A tryptophan set in a β-strand, with a broad ring available for packing, marked the binding site on this target, a cystatin-B-like protein from Hyloidea frogs. The binder was a nanobody of 121 residues. All structures and binding effects described here came from computation, and none was measured in a laboratory.

Target sequence: MATKHEQGHGEKHEQGHGEKHEQGHGEKHEHGHKEVGEEKPADEKVQALCDKVKPDFEHKSGIKAEEFKAVRYASKVVHGMDHFVKVWLGKDHFCHLKIHEPPHHTGEKPALHDYQLNKTKHDHIHHF

Starting nanobody: QVQLVESGGGLVQAGGSLRLSCAASGRTDSISAVGWFRQAPGKEREFVAVVFIGPDFTDYAHSVKGRFTISRDNAKNTVYLQMNSLKPEDTAVYYCAVDLRKSSGWGFDYWGQGTQVTVSS

Modelled complex:
């Protein structure tokens, strides 16, 4: 049986009928509440963040990861930064981590805020 | 423990193609990822492409996506970088590097000597 917190709510194709945003004019009506920035390849900074939260991830998930390599990420400005990171766990296993990086001047440490298991290499990174 | 030899660099005109090779020897069964990086004079080294060996996951810097392709030949312990539609901005020394299983951090600890790519306009 799948976990309780499975992606429950299969958001059926709502009318998705939208007017395809091919209009292409820069509309500033979006308030920036919608999604993370563009996905990009991982780098040494995001890997360092992953390494800092790895113990917490392993404790909460019960997984002892053989690999823990960030492969892609996207970020969102909050008070500080939220990073959504695709992490390779070995074999064909991936997860997505939500890591909060506090404003640098605060001296606070990055923290694991959430995670999603059972991801594939093809899953896009979304806000969660 | 791992040695890397790059080859295939050279001088090419804009719009041309080159294929770089990275031959690995030594404890190659411990390699979890192979990356290509480049450094132009006066600039910091930058990421170009990577393949993670287990899942065969590849990724690219935005500036080369669609033009460069990373691939590998396991029988020869060799990784390739096919570079098409080359631009003068691609001029740099290209390095291959490997990340090992169970290495901590961004673990590209073994690097080749580099091969020069020069793209003339």
């Amino acid at each position: 049986m799948a976990t309780k917190h499975e992606q429950g709510h299969g958001e059926k194709h709502e009318q998705g009928h939208g007017e395809k945003h091919e209009q292409g004019h820069g509309e500033k009506h979006e308030h920036g509440h919608k999604e993370v920035g563009e996905e990009k390849p991982a780098d040494e900074k995001v890997q360092a963040l992953c390494d800092k939260v790895k113990p917490d991830f392993e404790h909460k998930s019960g997984i002892k990861a053989e690999e823990f390599k960030a492969v892609r990420y996207a970020s969102k400005v909050v008070h500080g930064m939220d990073h959504f990171v695709k992490v390779w766990l070995g074999k064909d296993h991936f997860c997505h981590l939500k890591i909060h990086e506090p404003p640098h001047h605060t001296g606070e440490k990055p923290a694991l805020h959430d995670y999603q298991l059972n991801k594939t290499k093809h899953d896009h990174i979304h806000h969660f | 423990q791992v040695q890397l030899v790059e080859s295939g660099g050279g001088l090419v005109q804009a719009g041309g193609s080159l294929r770089l090779s990275c031959a690995a020897s030594g404890r190659t069964d411990s390699i979890s990822a192979v990356g290509w990086f480049r450094q132009a004079p006066g600039k910091e080294r930058e990421f170009v492409a990577v393949v993670f060996i287990g899942p065969d996951f590849t990724d690219y810097a935005h500036s080369v996506k669609g033009r460069f392709t990373i691939s590998r030949d396991n029988a020869k312990n060799t990784v390739y970088l096919q570079m098409n539609s080359l631009k003068p901005e691609d001029t740099a020394v290209y390095y291959c590097a490997v990340d090992l299983r169970k290495s901590s951090g961004w673990g590209f600890d073994y690097w080749g000597q580099g091969t020069q790519v020069t793209v003339s306009s």

Residues are numbered sequentially along each chain, not by an antibody scheme, and every edit was made in the nanobody. In the starting model, CDR1 and CDR2 gathered around the target's Trp88, with CDR2 also reaching Val71, Arg72 and Phe94. CDR3 ran from the target's Glu67 and Lys69 to a helical stretch bearing Glu44, Gln47 and Asp51. This design was the initial running best.

## Trial 1: Ser32Glu, Pro55Tyr, Asp59Ile

Together, Ser32Glu, Pro55Tyr and Asp59Ile scored far below the running best, and no reliable binding pose emerged. Ser32 in CDR1 and Pro55 in CDR2 had both rested against the target's Trp88, while Asp59 in CDR2 had formed a salt bridge with target Arg72. Crowding at the tryptophan or loss of the charge pair could have been responsible.

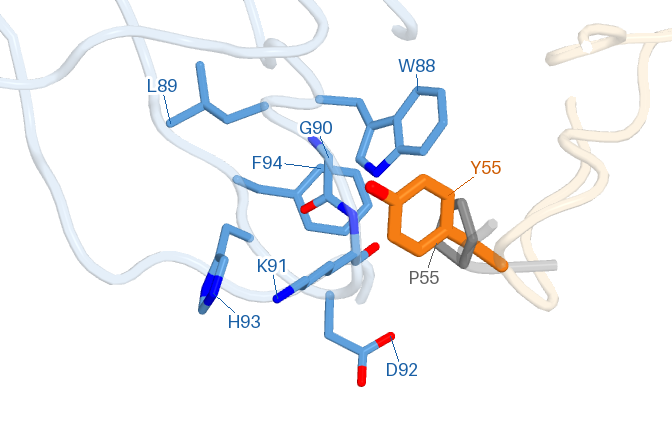
Pro55Tyr overlaid on the earlier pose near Trp88 and Phe94, with the old side chain gray, the new one orange and target residues blue. Only one of the repeated predictions is pictured each time, with dashes for its possible hydrogen bonds; only those that persist from model to model count as bonds in the text.

## Trial 2: Ser32Glu, Phe52Trp, Asp99Tyr

The combination of Ser32Glu, Phe52Trp and Asp99Tyr was predicted to be severely damaging. Phe52 in CDR2 had nestled among the target's Lys69, Val71 and Trp88, and Asp99 in CDR3 had paired with that lysine's charge. All three replacements added bulk, but without a credible model of the complex, none could be singled out.

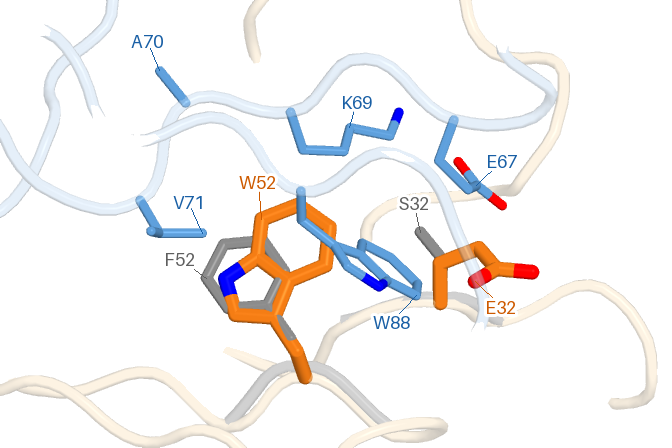
Phe52Trp and Ser32Glu placed on the earlier pose beside target Glu67, Lys69, Val71 and Trp88.

## Trial 3: Ser32Asp

With Ser32Asp alone, predicted affinity decreased sharply. The serine had touched the target's Trp88, whereas the aspartate variant could not be placed with confidence. A carboxylate is costly to strip of water, and it may have been poorly suited to a spot between an aromatic ring and the target's acidic Glu67.

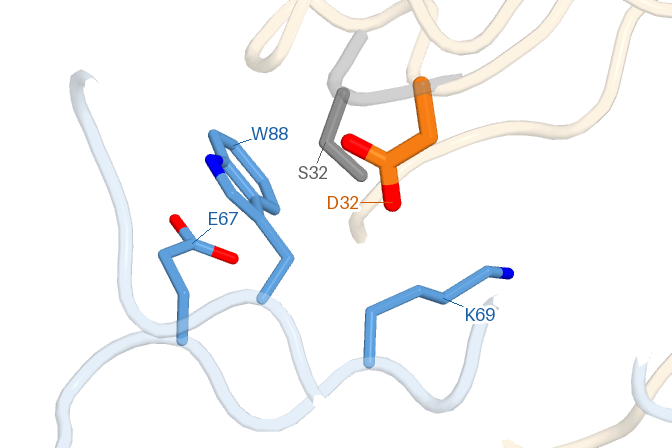
Ser32Asp with target Glu67, Lys69 and Trp88.

## Trial 4: Gly54Trp

Gly54Trp came out far behind in the prediction. This CDR2 glycine had only grazed the target's Trp88 and Lys91, and the variant had no dependable pose. The indole may have lacked room, or the loop may have needed backbone angles that glycine adopts most easily.

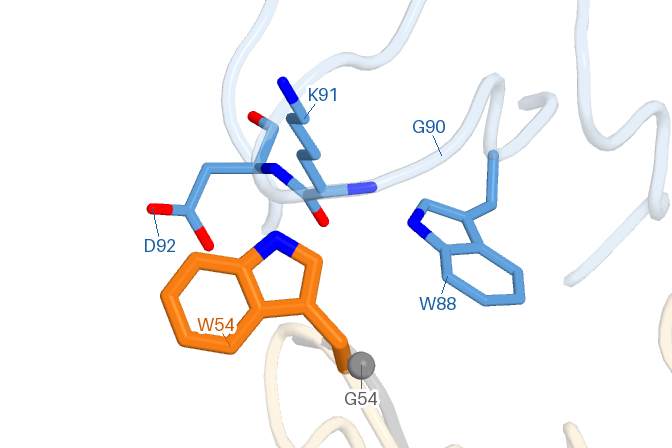
Gly54Trp superimposed on the earlier pose near target Trp88 and Lys91.

## Trial 5: Phe57Leu, Asp99Asn, Gly105Ala

Phe57Leu, Asp99Asn and Gly105Ala were jointly predicted to diminish binding greatly. In CDR2, Phe57 had lain against the target's Val71, Arg72 and Lys121. In CDR3, Asp99 had held target Lys69 in a salt bridge, and the Gly105 backbone had hydrogen-bonded to target Asp51. The resulting pose was too uncertain to show which change mattered.

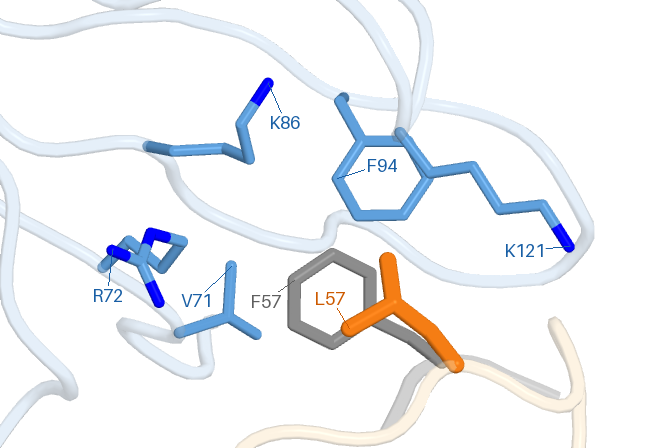
Phe57Leu set on the earlier pose among target Val71, Arg72, Phe94 and Lys121.

## Trial 6: Gly105Ala

On its own, Gly105Ala scored far below the running best and left no trustworthy pose. One added methyl group thus sufficed to cause a loss like that of the preceding trial. Glycine probably let CDR3 bend or approach closely enough to offer its backbone to Asp51 on the target's helix.

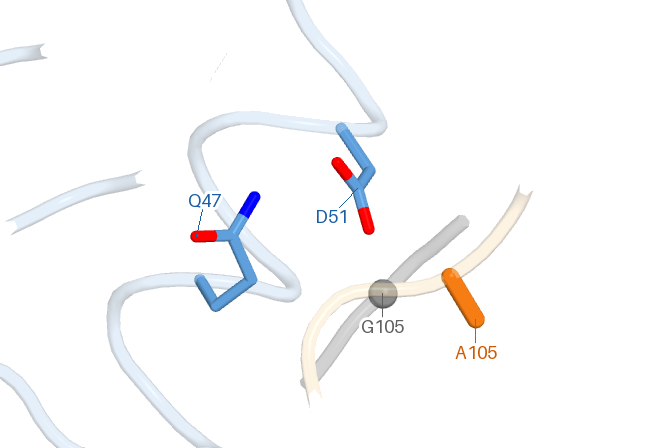
Gly105Ala overlaid on the earlier pose next to target Gln47 and Asp51.

## Trial 7: Pro55Asp, Asp59Leu, Ser103Gln

Predicted affinity decreased steeply with Pro55Asp, Asp59Leu and Ser103Gln. The edits put a charge where proline had met the target's Trp88 and Phe94, removed the acidic partner of target Arg72, and lengthened a CDR3 residue that had hydrogen-bonded to target Lys69 through both backbone and side chain. Any of these might explain the absence of a convincing complex.

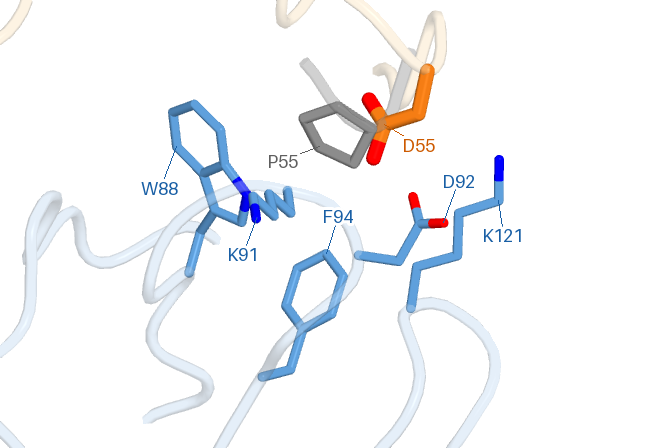
Pro55Asp placed on the earlier pose near target Trp88, Asp92, Phe94 and Lys121.

## Trial 8: Phe52His, Asp59Glu, Trp106Tyr

A variant carrying Phe52His, Asp59Glu and Trp106Tyr fell far behind in the prediction. Trp106 in CDR3 had spread across the target's Ala42, Asp43, Glu44 and Gln47, a surface that tyrosine would cover less fully. Histidine made position 52 more polar, and glutamate extended the acid facing target Arg72. Each edit kept a ring or a charge, yet together they yielded no reliable pose.

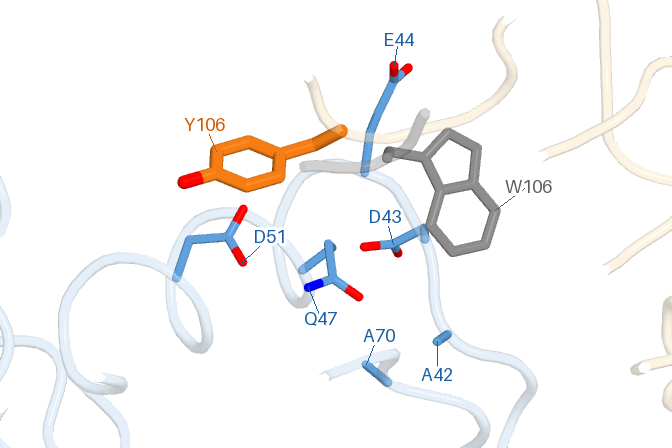
Trp106Tyr superimposed on the earlier pose by target Ala42, Asp43, Glu44 and Gln47.

## Trial 9: Ser32Gly, Leu100Ile, Gly105Ser

Ser32Gly, Leu100Ile and Gly105Ser were predicted to be highly damaging as a set, and the binding mode became uncertain. Glycine removed the side chain that had touched the target's Trp88, and isoleucine added branching beside the CDR3 backbone that had bonded to target Lys69. Given the alanine result, replacing Gly105 was a plausible cause, though not an isolated one.

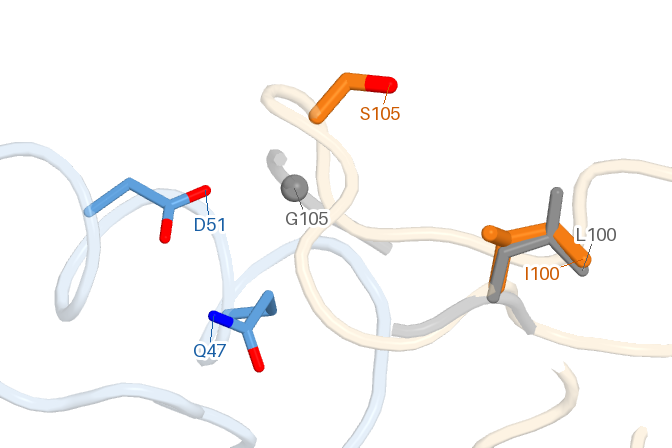
Gly105Ser and Leu100Ile set on the earlier pose, with target Gln47 and Asp51.

## Trial 10: Arg101His, Ser103Glu, Gly105Gln

The CDR3 edits Arg101His, Ser103Glu and Gly105Gln scored far below the running best. Histidine, mostly neutral, was unlikely to preserve the salt bridge from Arg101 to the target's Glu67. Glutamate could in principle have paired with target Lys69, as the serine hydroxyl had, but no credible pose supported this. The loss of Gly105 again confounded the reading.

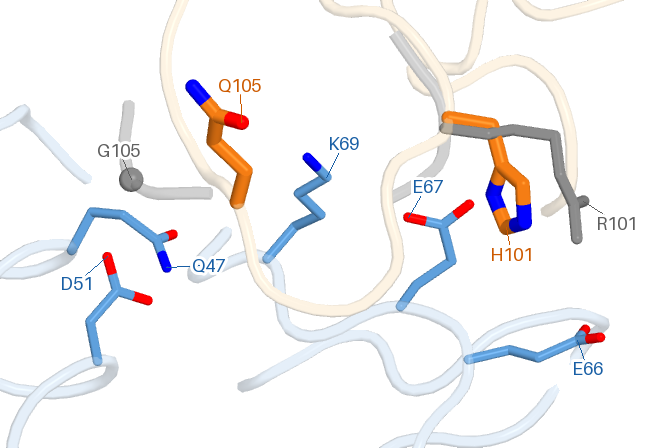
Gly105Gln and Arg101His overlaid on the earlier pose near target Gln47, Asp51, Glu67 and Lys69.

## Trial 11: Pro55Glu

Pro55Glu was predicted to diminish binding drastically. Proline had fitted against the target's Trp88 and Phe94 while its backbone bonded to target Lys121, and the glutamate variant found no well-defined pose. As with tyrosine and aspartate earlier, a larger or charged side chain may have been a poor match for this aromatic patch.

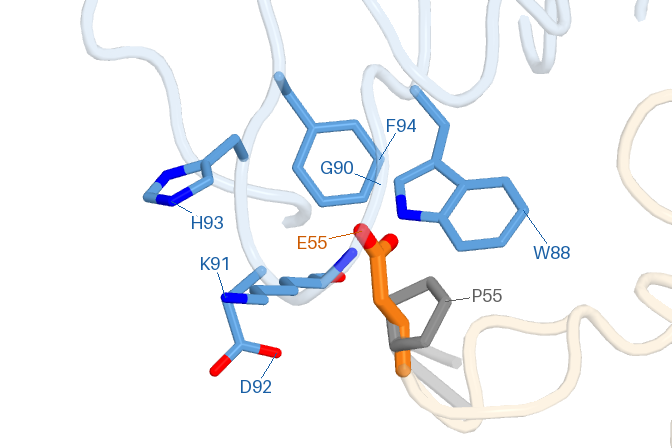
Pro55Glu placed on the earlier pose beside target Trp88, Asp92 and Phe94.

## Trial 12: Ser32Trp

Ser32Trp brought a large decrease in predicted affinity. An indole might have stacked on the target's Trp88 more extensively than serine could, but the complex was no longer modelled with confidence. The space bordered by target Glu67, Lys69 and Trp88 was perhaps too narrow.

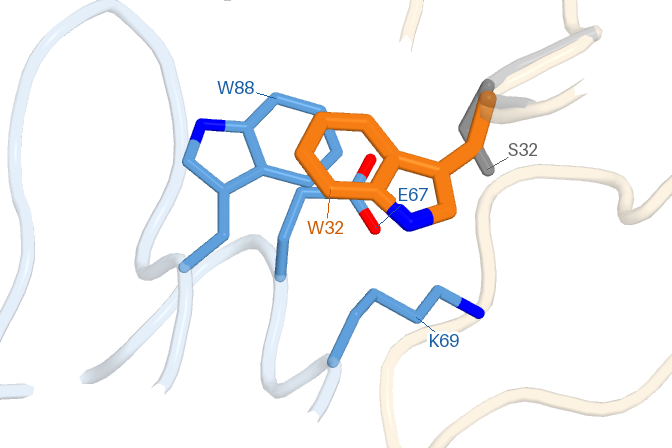
Ser32Trp superimposed on the earlier pose among target Glu67, Lys69 and Trp88.

## Trial 13: Ser32Phe

Ser32Phe also came out far behind in the prediction, with no dependable pose to replace the serine's contact with target Trp88. An acid and two aromatics had now each scored poorly as single edits here, suggesting a preference for a small, neutral side chain.

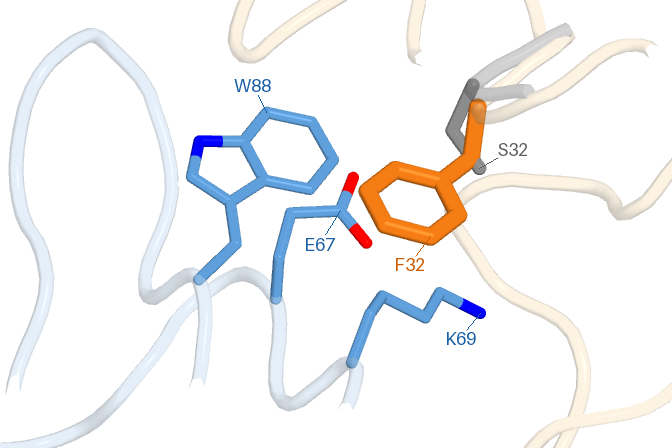
Ser32Phe set on the earlier pose among target Glu67, Lys69 and Trp88.

## Trial 14: Arg101Lys

Arg101Lys was predicted to be advantageous and became the running best. The arginine's salt bridge with the target's Glu67 gave way to a glancing lysine contact, and the nanobody shifted. The backbones of its Asp56 and Gly105 gained hydrogen bonds to target Lys121 and Lys69, respectively, while Leu100 lost its backbone bond to that same Lys69. The benefit therefore seemed to come from repositioning more than from the lysine's own contact.

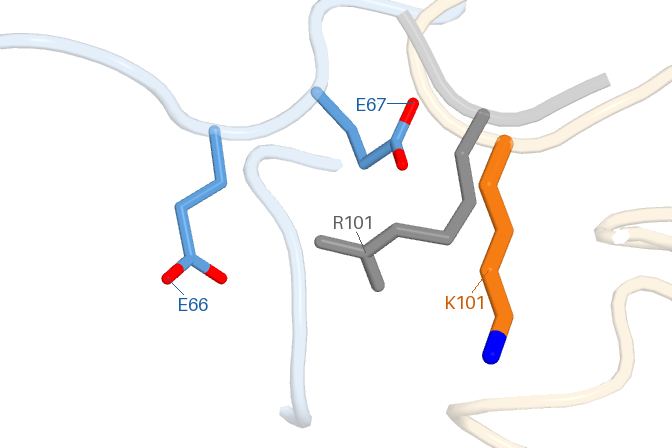
Arg101Lys with target Glu66 and Glu67.

## Trial 15: Asp99Glu

Added to the Lys101 design, Asp99Glu scored far below the running best. The salt bridge to target Lys69 survived, but the pose moved. The nanobody's Phe52 gained contact with that lysine, and Lys101 formed a salt bridge with target Glu67. However, the nanobody's Ser32 and Phe52 both left target Trp88, and its Lys102 lost a backbone bond to target Glu67. The extra methylene apparently preserved a charge pair at the expense of aromatic packing.

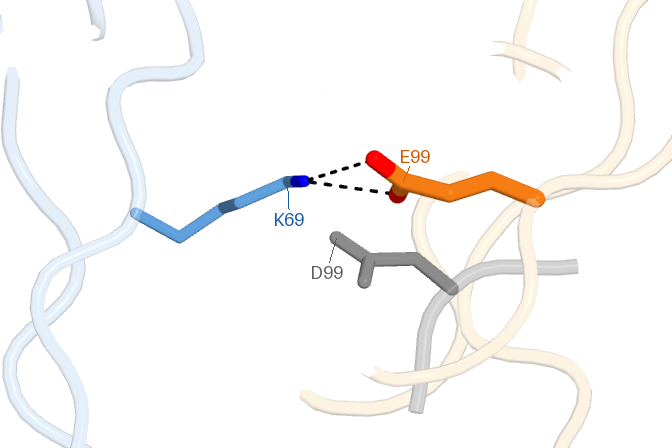
Asp99Glu with target Lys69.

## Trial 16: Ser104Pro

Ser104Pro was predicted to be very damaging, and no convincing pose remained. This CDR3 serine had only brushed the target's Lys69, so lost contacts explained little. Proline restricts the backbone and lacks an amide hydrogen, and it may have distorted the loop between Ser103 and Gly105, both of which bonded to the target.

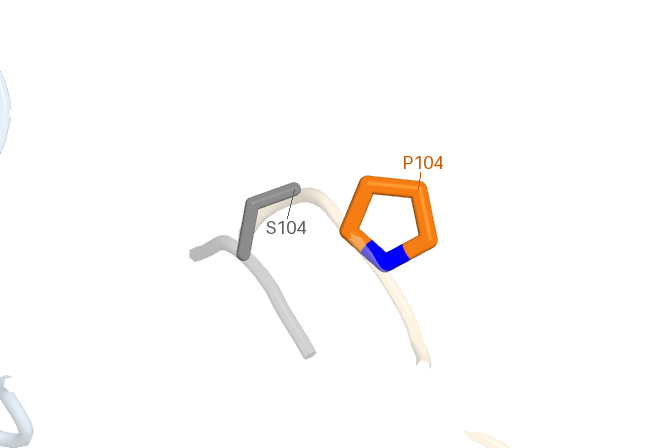
Ser104Pro overlaid on the earlier pose, with no target residue near enough to be drawn.

## Trial 17: Pro55Ala, Phe57Leu, Asp99Asn

Pro55Ala, Phe57Leu and Asp99Asn together were predicted to boost binding greatly, and the variant became the running best. Ala55 kept contact with the target's Trp88 and the backbone bond to Lys121 but gave up Phe94. Leu57 took over that target phenylalanine, leaving Val71 and Arg72 while staying against Lys121. Asn99 replaced the salt bridge to target Lys69 with a hydrogen bond.

As the pose shifted, the nanobody's Ser32 left target Trp88 and hydrogen-bonded to Glu67. Its Ser104 bonded to target Asp51, and Leu100 regained its backbone bond to target Lys69. Its Asp59 stopped packing against target Arg72 but kept the salt bridge, and Lys102 lost its backbone bond to target Glu67.

The smaller CDR2 side chains may have allowed a better fit, although no edit could be credited alone. Phe57Leu and Asp99Asn had also appeared in trial 5, where Gly105Ala may have masked their effect.

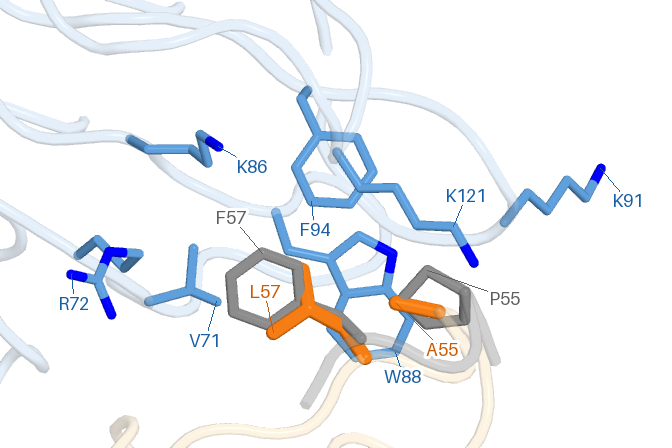
Pro55Ala and Phe57Leu with target Val71, Arg72, Trp88, Phe94 and Lys121.

## Trial 18: Asp59Phe

With Asp59Phe, predicted affinity decreased heavily, and the pose became unreliable. Aspartate had touched the target's Pro41 and paired with Arg72. A phenyl ring can pack against either residue but cannot supply a countercharge, which may have mattered all the more with the nanobody's positive Lys65 close to that arginine.

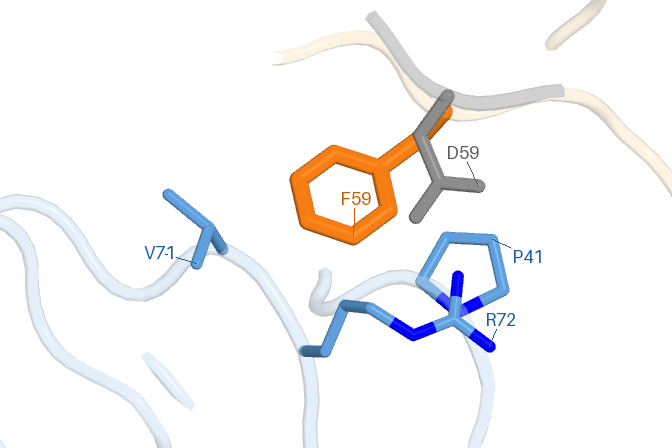
Asp59Phe placed on the earlier pose near target Pro41, Val71 and Arg72.

## The design and its target

The best design overall came from trial 17 and carried Pro55Ala, Phe57Leu, Asp99Asn and Arg101Lys. It scored far above the starting nanobody, with a confidently predicted interface.

Final nanobody: QVQLVESGGGLVQAGGSLRLSCAASGRTDSISAVGWFRQAPGKEREFVAVVFIGADLTDYAHSVKGRFTISRDNAKNTVYLQMNSLKPEDTAVYYCAVNLKKSSGWGFDYWGQGTQVTVSS

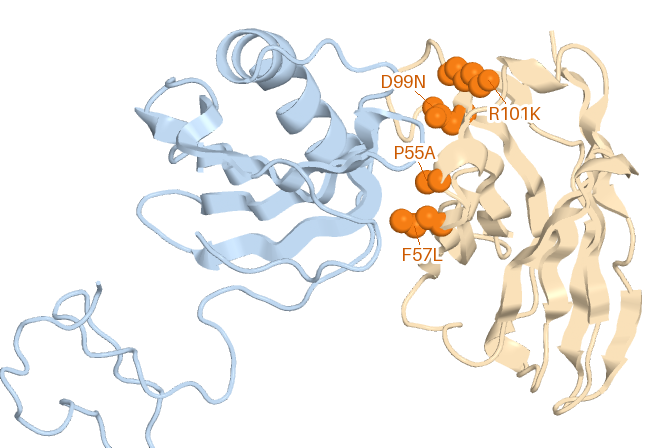
The whole final complex, with the target pale blue, the nanobody pale orange and side chains differing from the start as orange spheres.

At the target's Val71, Trp88 and Phe94, the predictions favored nonpolar packing from the nanobody's Phe52, Ala55 and Leu57. Around this patch they favored short polar side chains: Ser32 for target Glu67, Asn99 for target Lys69, Ser104 for target Asp51 and the acidic Asp59 for target Arg72. Lysine was preferred to arginine at nanobody position 101, even without a salt bridge.

Backbone hydrogen bonds from CDR2 to target Lys121 and from CDR3 to target Lys69 completed the modelled interface, along with two aromatic contacts. The nanobody's framework Phe47 lay against target Pro41, and its Trp106 covered target Ala42 to Glu44 while bonding to the backbone of Ala70.

The predictions argued against bulk at nanobody positions 32 and 54, acids at 32 and 55, a longer acid at 99, proline at 104, and replacing Asp59 or Gly105. Overall, they favored compact side chains and loops free to bring their backbones close to the target.